# Fitting a minibinder to a DUF3717 protein

The binder covers a mixed surface on a DUF3717 domain-containing protein from Burkholderiaceae: strands bearing valine and leucine flanked by arginines, an alanine-rich loop, and a helix presenting a phenylalanine. The 69-residue minibinder meets it with its second and third helices.

Target sequence: MNDELIERVAAHIARYLERNPAAADTVEGVHAFWIGAQCAQESLDVTQAALEYLLEQGAIMNVPVGNRMLWRAIRQSDRAGP

Starting binder: MDIDNYSYDELIDLVRSIFRKFPNEKIEEKVDVAIYLIEFAKKNPEMEDIKEFVKSLVKFIIKYFEENQ

This is the structural model for those sequences.
């Protein structure tokens, strides 16, 4: 897996969420609509890796809903805990 | 279209009706996810966060079809 490619896709995701802070979607939706046509030519696995990269950095969060996983921006309430 | 006061059943009917009239390969998975989330929300009313996810996805679907007819 190409680290430079993962970081590039992650930057597109972060930029989309800056412009659309209420957005939430599955990895398929992120792949189709958040990262642009050029990045979407890469496999879905790259998009998944980019999301996981951002999650590890604390830049986004995920929310399990049944058998689906939604990805979204960090909420201010989540930063404050509990 | 203003969906803020639609019931979950009305949202499902709306999304299915739009997709049936305007089938679109690119949005198909998002339609499936939206319907899944609505059905999940009906069974789990205590998950208040999910309502905003549902509204966000349905609004995206409506806008997409309006722009890509």
């Amino acid at each position: 897996m190409n680290d430079e490619l993962i970081e590039r896709v992650a930057a597109h995701i972060a930029r989309y969420l800056e412009r659309n802070p209420a957005a939430a979607d599955t990895v398929e939706g992120v792949h189709a609509f958040w990262i642009g046509a050029q990045c979407a030519q890469e496999s879905l696995d790259v998009t998944q890796a980019a999301l996981e990269y951002l999650l590890e950095q604390g830049a986004i969060m995920n929310v399990p809903v049944g058998n689906r996983m939604l990805w979204r921006a960090i909420r201010q309430s989540d930063r404050a805990g509990p | 279209m203003d969906i803020d006061n639609y019931s979950y059943d009305e949202l499902i009917d709306l999304v299915r009706s739009i997709f049936r009239k305007f089938p679109n390969e690119k949005i198909e998975e998002k339609v499936d996810v939206a319907i899944y989330l609505i059905e999940f929300a009906k069974k789990n009313p205590e998950m208040e966060d999910i309502k905003e996810f549902v509204k966000s996805l349905v609004k995206f679907i409506i806008k997409y079809f309006e722009e890509n007819q």

All structures and binding changes here come from a computational model, and none is measured. Each step makes swaps in the incumbent, the best binder so far.

## 1. Glu29Lys and Phe40Lys

On helix 2, Glu29 pairs with target Arg68 but lies against the like-charged Glu28, while Phe40 covers target Val65 and Gly66. If both become lysine, binding is predicted to be far poorer. The model finds no reliable pose. Lost nonpolar packing and repulsion from Arg68 are both plausible causes.

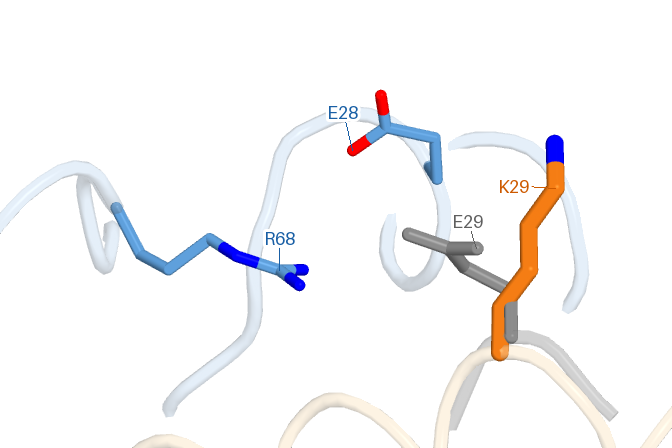
Glu29Lys overlaid on the earlier pose near target Glu28 and Arg68, with the old side chain gray, the new one orange and target residues blue. In every panel, a dashed line is a polar contact in that particular model; the text follows the consensus of the predictions, so the two can differ.

## 2. Lys26Ser, Phe53Arg and Ser56Tyr

Lys26 rests on target Ala32 and Phe33. On helix 3, Phe53 sits among target Ala24, Val63, Leu70 and Arg72, and Ser56 grazes target Ala22 and Ala23. These swaps are expected to lower affinity sharply. No dependable pose emerges, perhaps partly because arginine brings charge into a largely nonpolar site beside another arginine.

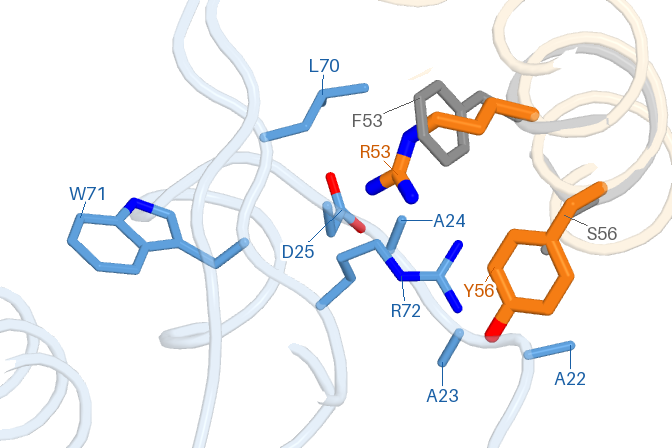
Phe53Arg and Ser56Tyr overlaid on the earlier pose near target Ala22, Ala24, Leu70 and Arg72.

## 3. Val54Ala and Ser56Trp

On helix 3, Val54 makes no lasting target contact, and Ser56 only brushes the target's alanine loop. Judged against the incumbent, the pair confers improved predicted binding and is carried forward. Ala54 stays out of contact, while Trp56 lies against target Ala22 and Ala23. Its broad ring probably suits these small nonpolar residues, though neither swap is tested alone.

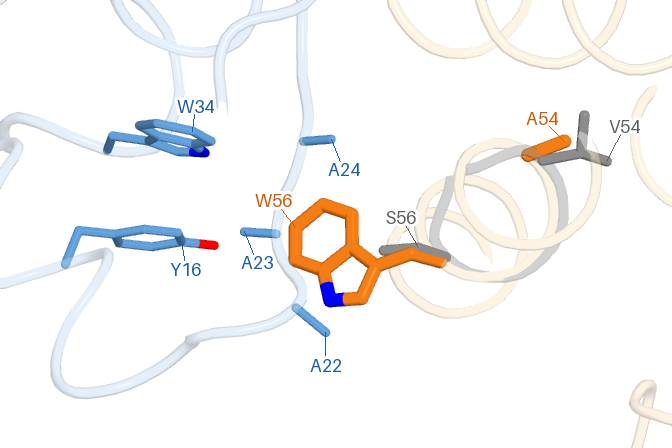
Ser56Trp and Val54Ala with target Tyr16, Ala22, Ala23 and Trp34.

## 4. Leu37Phe and Phe60Leu

Leu37, on helix 2, touches target Val65 and Leu70, and Phe60, on helix 3, meets target Phe33. Relative to the incumbent, the swaps are predicted to make a much poorer binder. Its placement becomes uncertain. A ring may crowd the strands, while leucine may fall short of target Phe33.

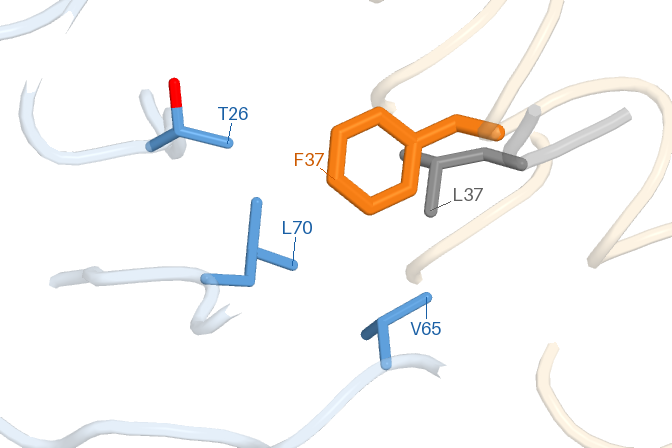
Leu37Phe with target Thr26, Val65 and Leu70.

## 5. Phe40Ile and Phe53Glu

Phe40 covers target Val65 and Gly66, and Phe53 fills the site around target Val63 and Leu70. The variant is expected to bind far less strongly. It has no trustworthy pose. Burying a carboxylate is generally costly, and losing either ring could add to the damage.

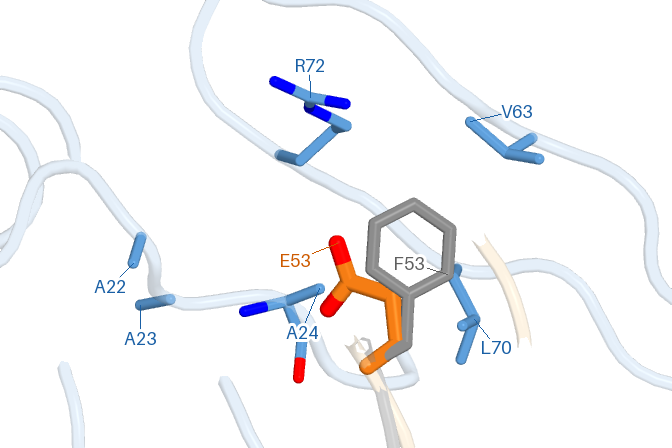
Phe53Glu overlaid on the earlier pose near target Ala24, Val63, Leu70 and Arg72.

## 6. Trp56Met and Phe60Ile

Trp56 lies on target Ala22 and Ala23, and Phe60 on target Phe33. In this variant, the modelled bond with the target is much weaker than in the incumbent. Met56 still reaches the alanines, but Ile60 loses Phe33. Aromatic bulk seems to matter at one or both positions.

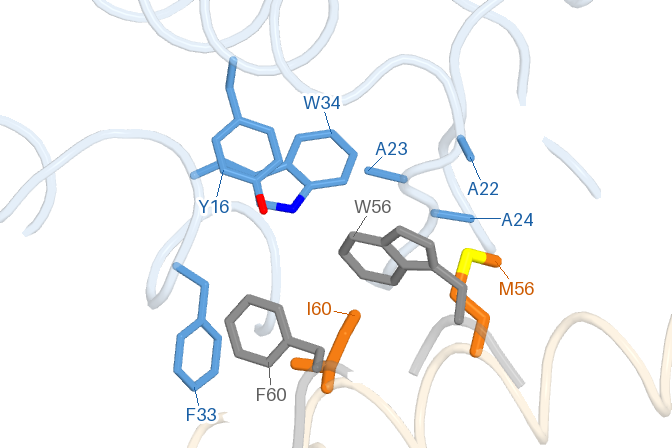
Trp56Met and Phe60Ile with target Ala22, Ala23 and Phe33.

## 7. Tyr6Met, Lys21Arg and Tyr36His

Tyr6, in a loop, and Lys21, on helix 1, have no stable target contacts. Tyr36, on helix 2, hydrogen-bonds to target Asn67, including its backbone, and leans on Arg68. If these swaps are made, binding is predicted to be far poorer.

His36 only skims Arg68, which now engages binder Asp32 and Val33. Met6 and Arg21 remain out of contact. The contacts do not settle why the loss is so large.

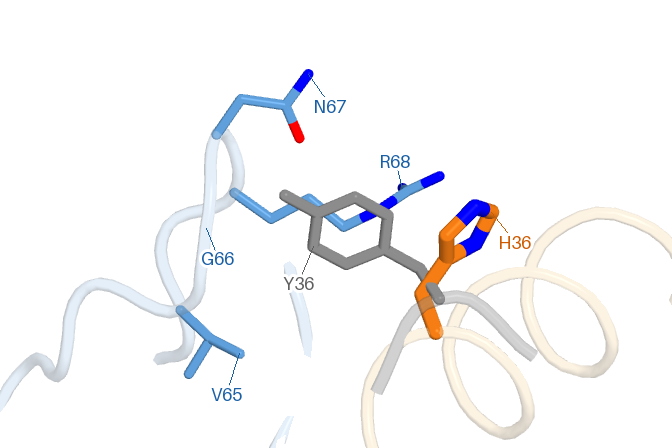
Tyr36His with target Val65, Gly66, Asn67 and Arg68.

## 8. Val33Leu, Ile50Val and Leu57Gln

Val33, on helix 2, touches target Thr26. On helix 3, Ile50 meets target Val65 and Leu57 meets target Asp25. Together the swaps are expected to raise affinity, and the variant becomes the incumbent.

Leu33 reaches target Arg68 and Leu70 as well as Thr26, and Gln57 hydrogen-bonds to the backbone of target Ala24. Val50 keeps target Val65, now shared with binder Phe53. Binder Glu29 loses both its salt bridge and its like-charge encounter. Fuller packing and the new hydrogen bond may each contribute.

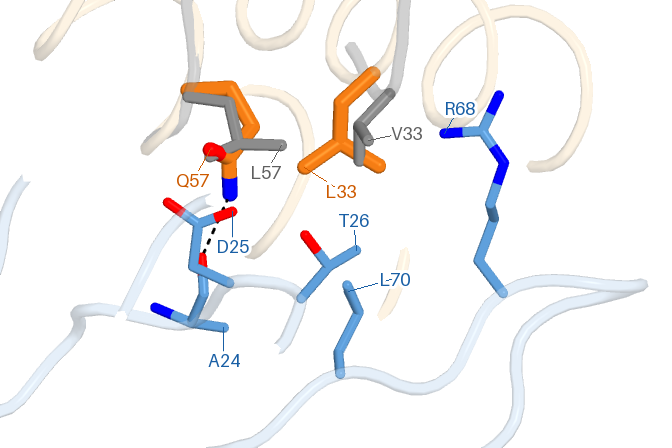
Val33Leu and Leu57Gln with target Ala24, Thr26, Arg68 and Leu70.

## 9. Leu33Phe, Tyr36Glu and Phe53Trp

Leu33 spans target Thr26, Arg68 and Leu70, Tyr36 holds target Asn67, and Phe53 sits against the strands. Judged against the incumbent, the swaps confer greatly diminished computed binding. The new rings keep most contacts, and Glu36 trades Asn67 for a salt bridge with Arg68. However, binder Leu37 loses target Leu70, and binder Val50 and Trp53 miss target Val65, suggesting that extra bulk disturbs neighbouring packing.

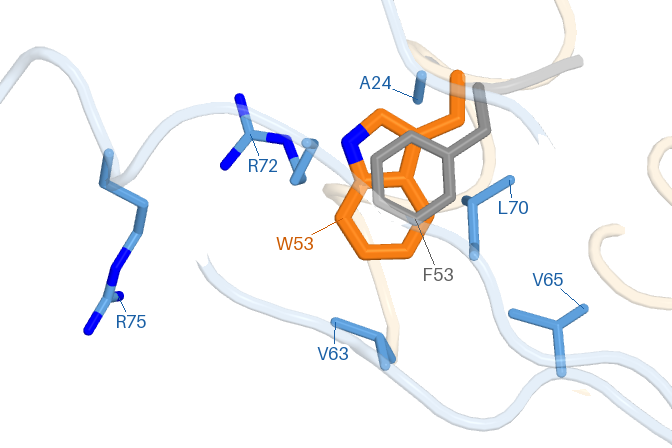
Phe53Trp with target Ala24, Val63, Val65, Leu70 and Arg72.

## 10. Glu29Leu and Asp49Glu

Glu29 now only grazes target Glu28, and Asp49, on helix 3, scarcely reaches target Arg72. Relative to the incumbent, the pair makes a better predicted binder and is kept. Leu29 rests against Glu28, Glu49 forms salt bridges with target Arg72 and Arg75, and binder Leu33 gains target Asp25. Glutamate's longer reach plausibly helps, as may removing an acid beside Glu28.

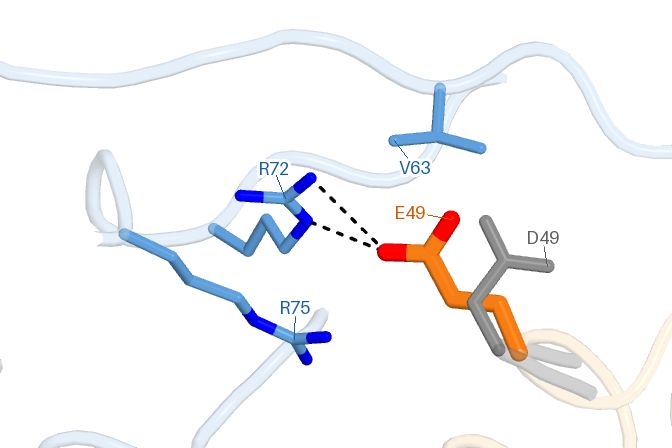
Asp49Glu with target Val63, Arg72 and Arg75.

## 11. Leu29Phe and Glu49Asp

Leu29 touches target Glu28, and Glu49 bridges target Arg72 and Arg75. The variant is predicted to bind less strongly. Phe29 spreads across target Glu28, Gly29, Ala32 and Phe33, but Asp49 keeps only Arg75, and binder Leu33 loses target Asp25. The wider coverage apparently fails to offset these losses.

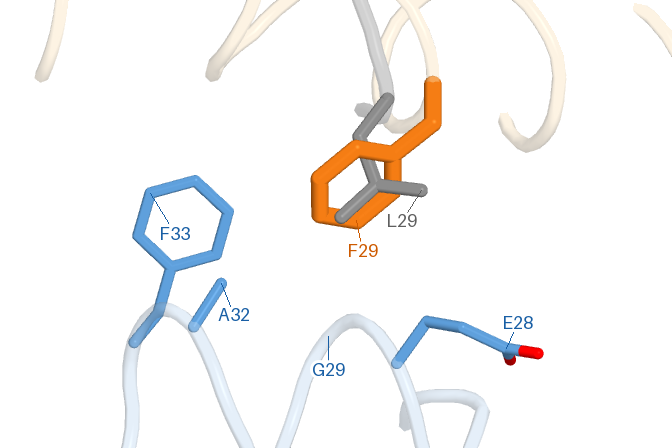
Leu29Phe with target Glu28, Gly29, Ala32 and Phe33.

## 12. Leu37Lys, Glu52Arg and Phe53Leu

Leu37 and Phe53 cover the nonpolar patch around target Val65, while Glu52, on helix 3, pairs with target Arg75. In this variant, the computed bond with the target is far weaker. No convincing pose remains. Lysine on that patch, arginine facing Arg75 and the missing ring could all be responsible.

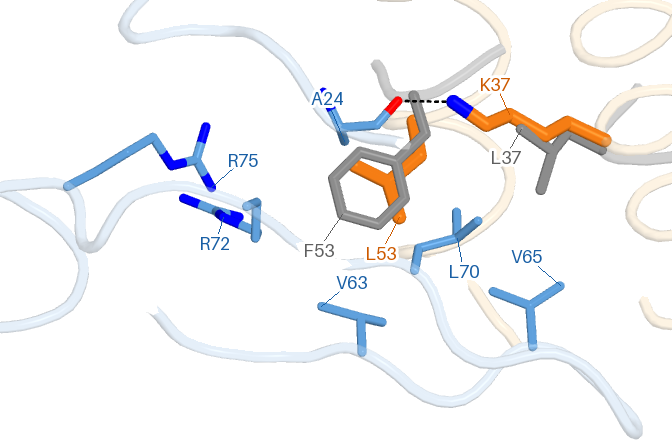
Phe53Leu and Leu37Lys with target Val63, Val65, Leu70 and Arg72.

## 13. Leu37Gly and Tyr64Val

Leu37 contacts target Val65, and Tyr64, on helix 3, contacts target Phe33. If both are shortened, binding is predicted to be much poorer. Neither replacement holds a contact. Binder Phe53 also loses target Val63 and Val65, and Glu49 its bridge to target Arg72. The swaps probably leave gaps, and glycine may loosen helix 2.

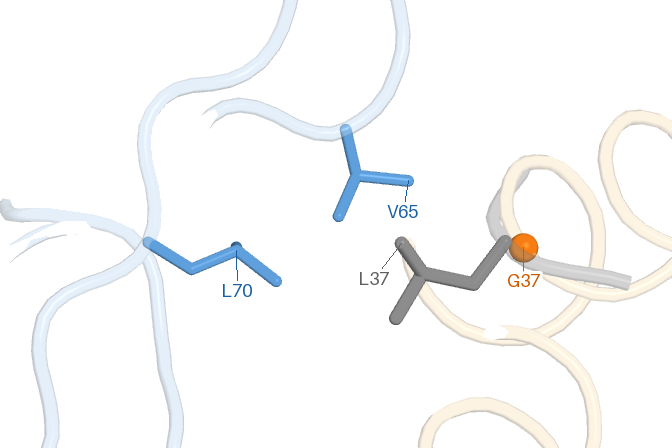
Leu37Gly with target Val65 and Leu70.

## 14. Tyr36Asn, Glu49Gln and Phe53Ile

Tyr36 bonds to target Asn67, Glu49 pairs with target Arg72 and Arg75, and Phe53 covers the strands. The swaps are expected to lower affinity. Asn36 and Gln49 hydrogen-bond to target Arg68 and Arg72 respectively, Ile53 misses target Val63 and Val65, and binder Glu52 loses Arg75. Neutral hydrogen bonds seem not to repay the lost charge pairing and packing.

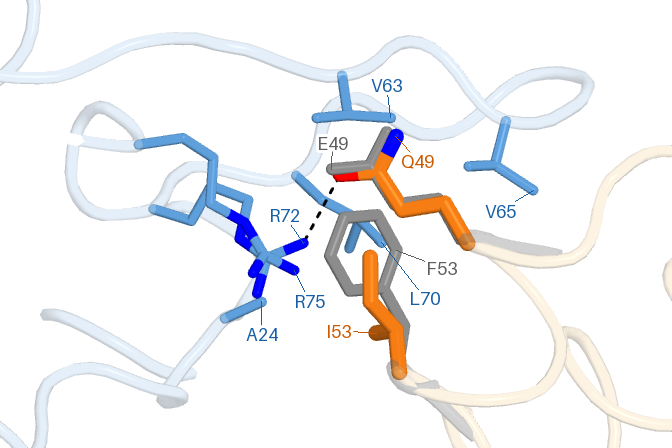
Phe53Ile and Glu49Gln with target Val63, Leu70, Arg72 and Arg75.

## 15. Tyr36His and Lys55Leu

Tyr36 engages target Asn67 and Arg68, while Lys55, on helix 3, has no persistent target contact. Judged against the incumbent, the pair confers little change in predicted binding, and the incumbent stays.

His36 hydrogen-bonds to the backbone of target Val65 and leans on Arg68, perhaps compensating for Asn67. Leu55 remains out of contact. The loss in step 7 may therefore reflect the accompanying swaps or the earlier background.

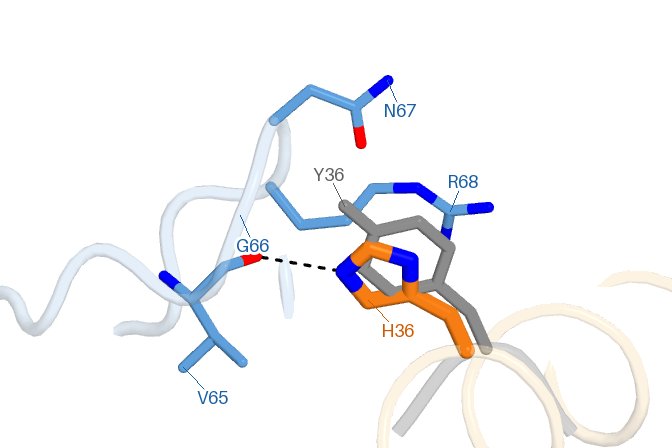
Tyr36His with target Val65, Gly66, Asn67 and Arg68.

## 16. Leu33His and Leu37Ser

Leu33 lies on target Asp25 and Thr26, and Leu37 on target Val65. Relative to the incumbent, the swaps are modelled to make a far poorer binder. His33 touches target Thr26 and Leu70 and hydrogen-bonds to Arg68, which also pairs with binder Asp32. Ser37 loses contact, and binder Glu49 and Glu52 both release target Arg75. Polar replacements probably weaken the nonpolar centre of the interface.

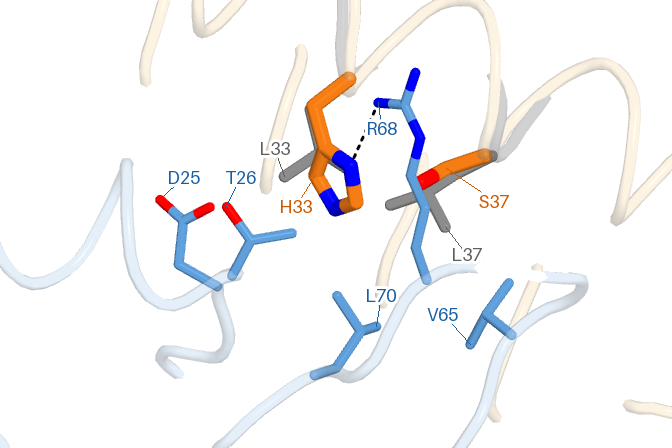
Leu33His and Leu37Ser with target Thr26, Val65, Arg68 and Leu70.

## 17. Glu49Arg and Gln57Val

Glu49 pairs with target Arg72 and Arg75, and Gln57 bonds to the backbone of target Ala24. The variant is expected to bind much less strongly. Arg49 rests on target Val63 without salt bridges, and Val57 only brushes Ala24. Binder Leu33 loses target Thr26, although Tyr36 gains a bond to the target's Val65 backbone. Charge reversal and the missing amide are both likely contributors.

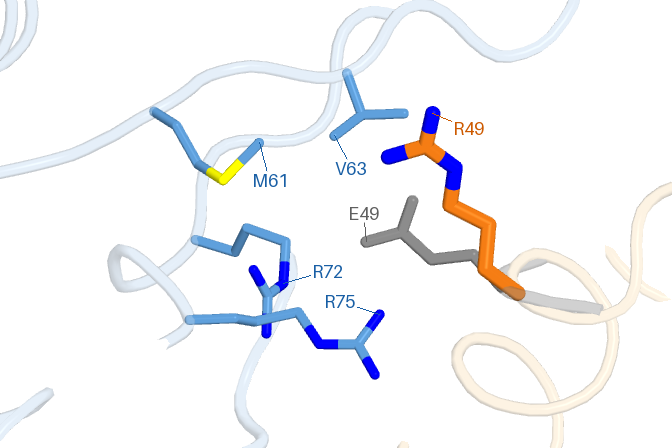
Glu49Arg with target Met61, Val63, Arg72 and Arg75.

## The final design

The best design is the step 10 variant, predicted to bind far better than the start, with a confidently modelled interface. It carries Glu29Leu, Val33Leu, Asp49Glu, Ile50Val, Val54Ala, Ser56Trp and Leu57Gln.

Final binder: MDIDNYSYDELIDLVRSIFRKFPNEKIELKVDLAIYLIEFAKKNPEMEEVKEFAKWQVKFIIKYFEENQ

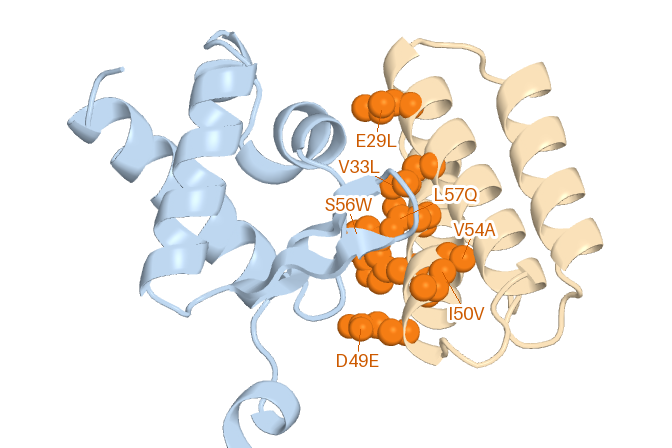
The final complex, with the target pale blue, the binder pale orange and side chains that differ from the start as orange spheres.

## What this target wants

Because the swaps come in groups, preferences at single positions are inferences. The predictions favor a closely fitted nonpolar centre: binder Leu37, Phe40, Val50 and Phe53 around target Val65, with Leu33 against the neighbouring loop. They favor aromatic rings alongside it, with binder Trp56 over target Ala22 and Ala23, and binder Phe60 and Tyr64 on target Phe33.

Among polar contacts, they favor binder glutamates at 49 and 52 facing the target's arginines, and Gln57 bonding to the target backbone. Leucine suits binder position 29 beside target Glu28, and position 36 takes tyrosine or, in some settings, histidine. The changes to avoid are positive charge facing target Arg72 and Arg75, polar or tiny residues in the centre, loss of the aromatic rings, and added bulk at binder positions 37 and 53.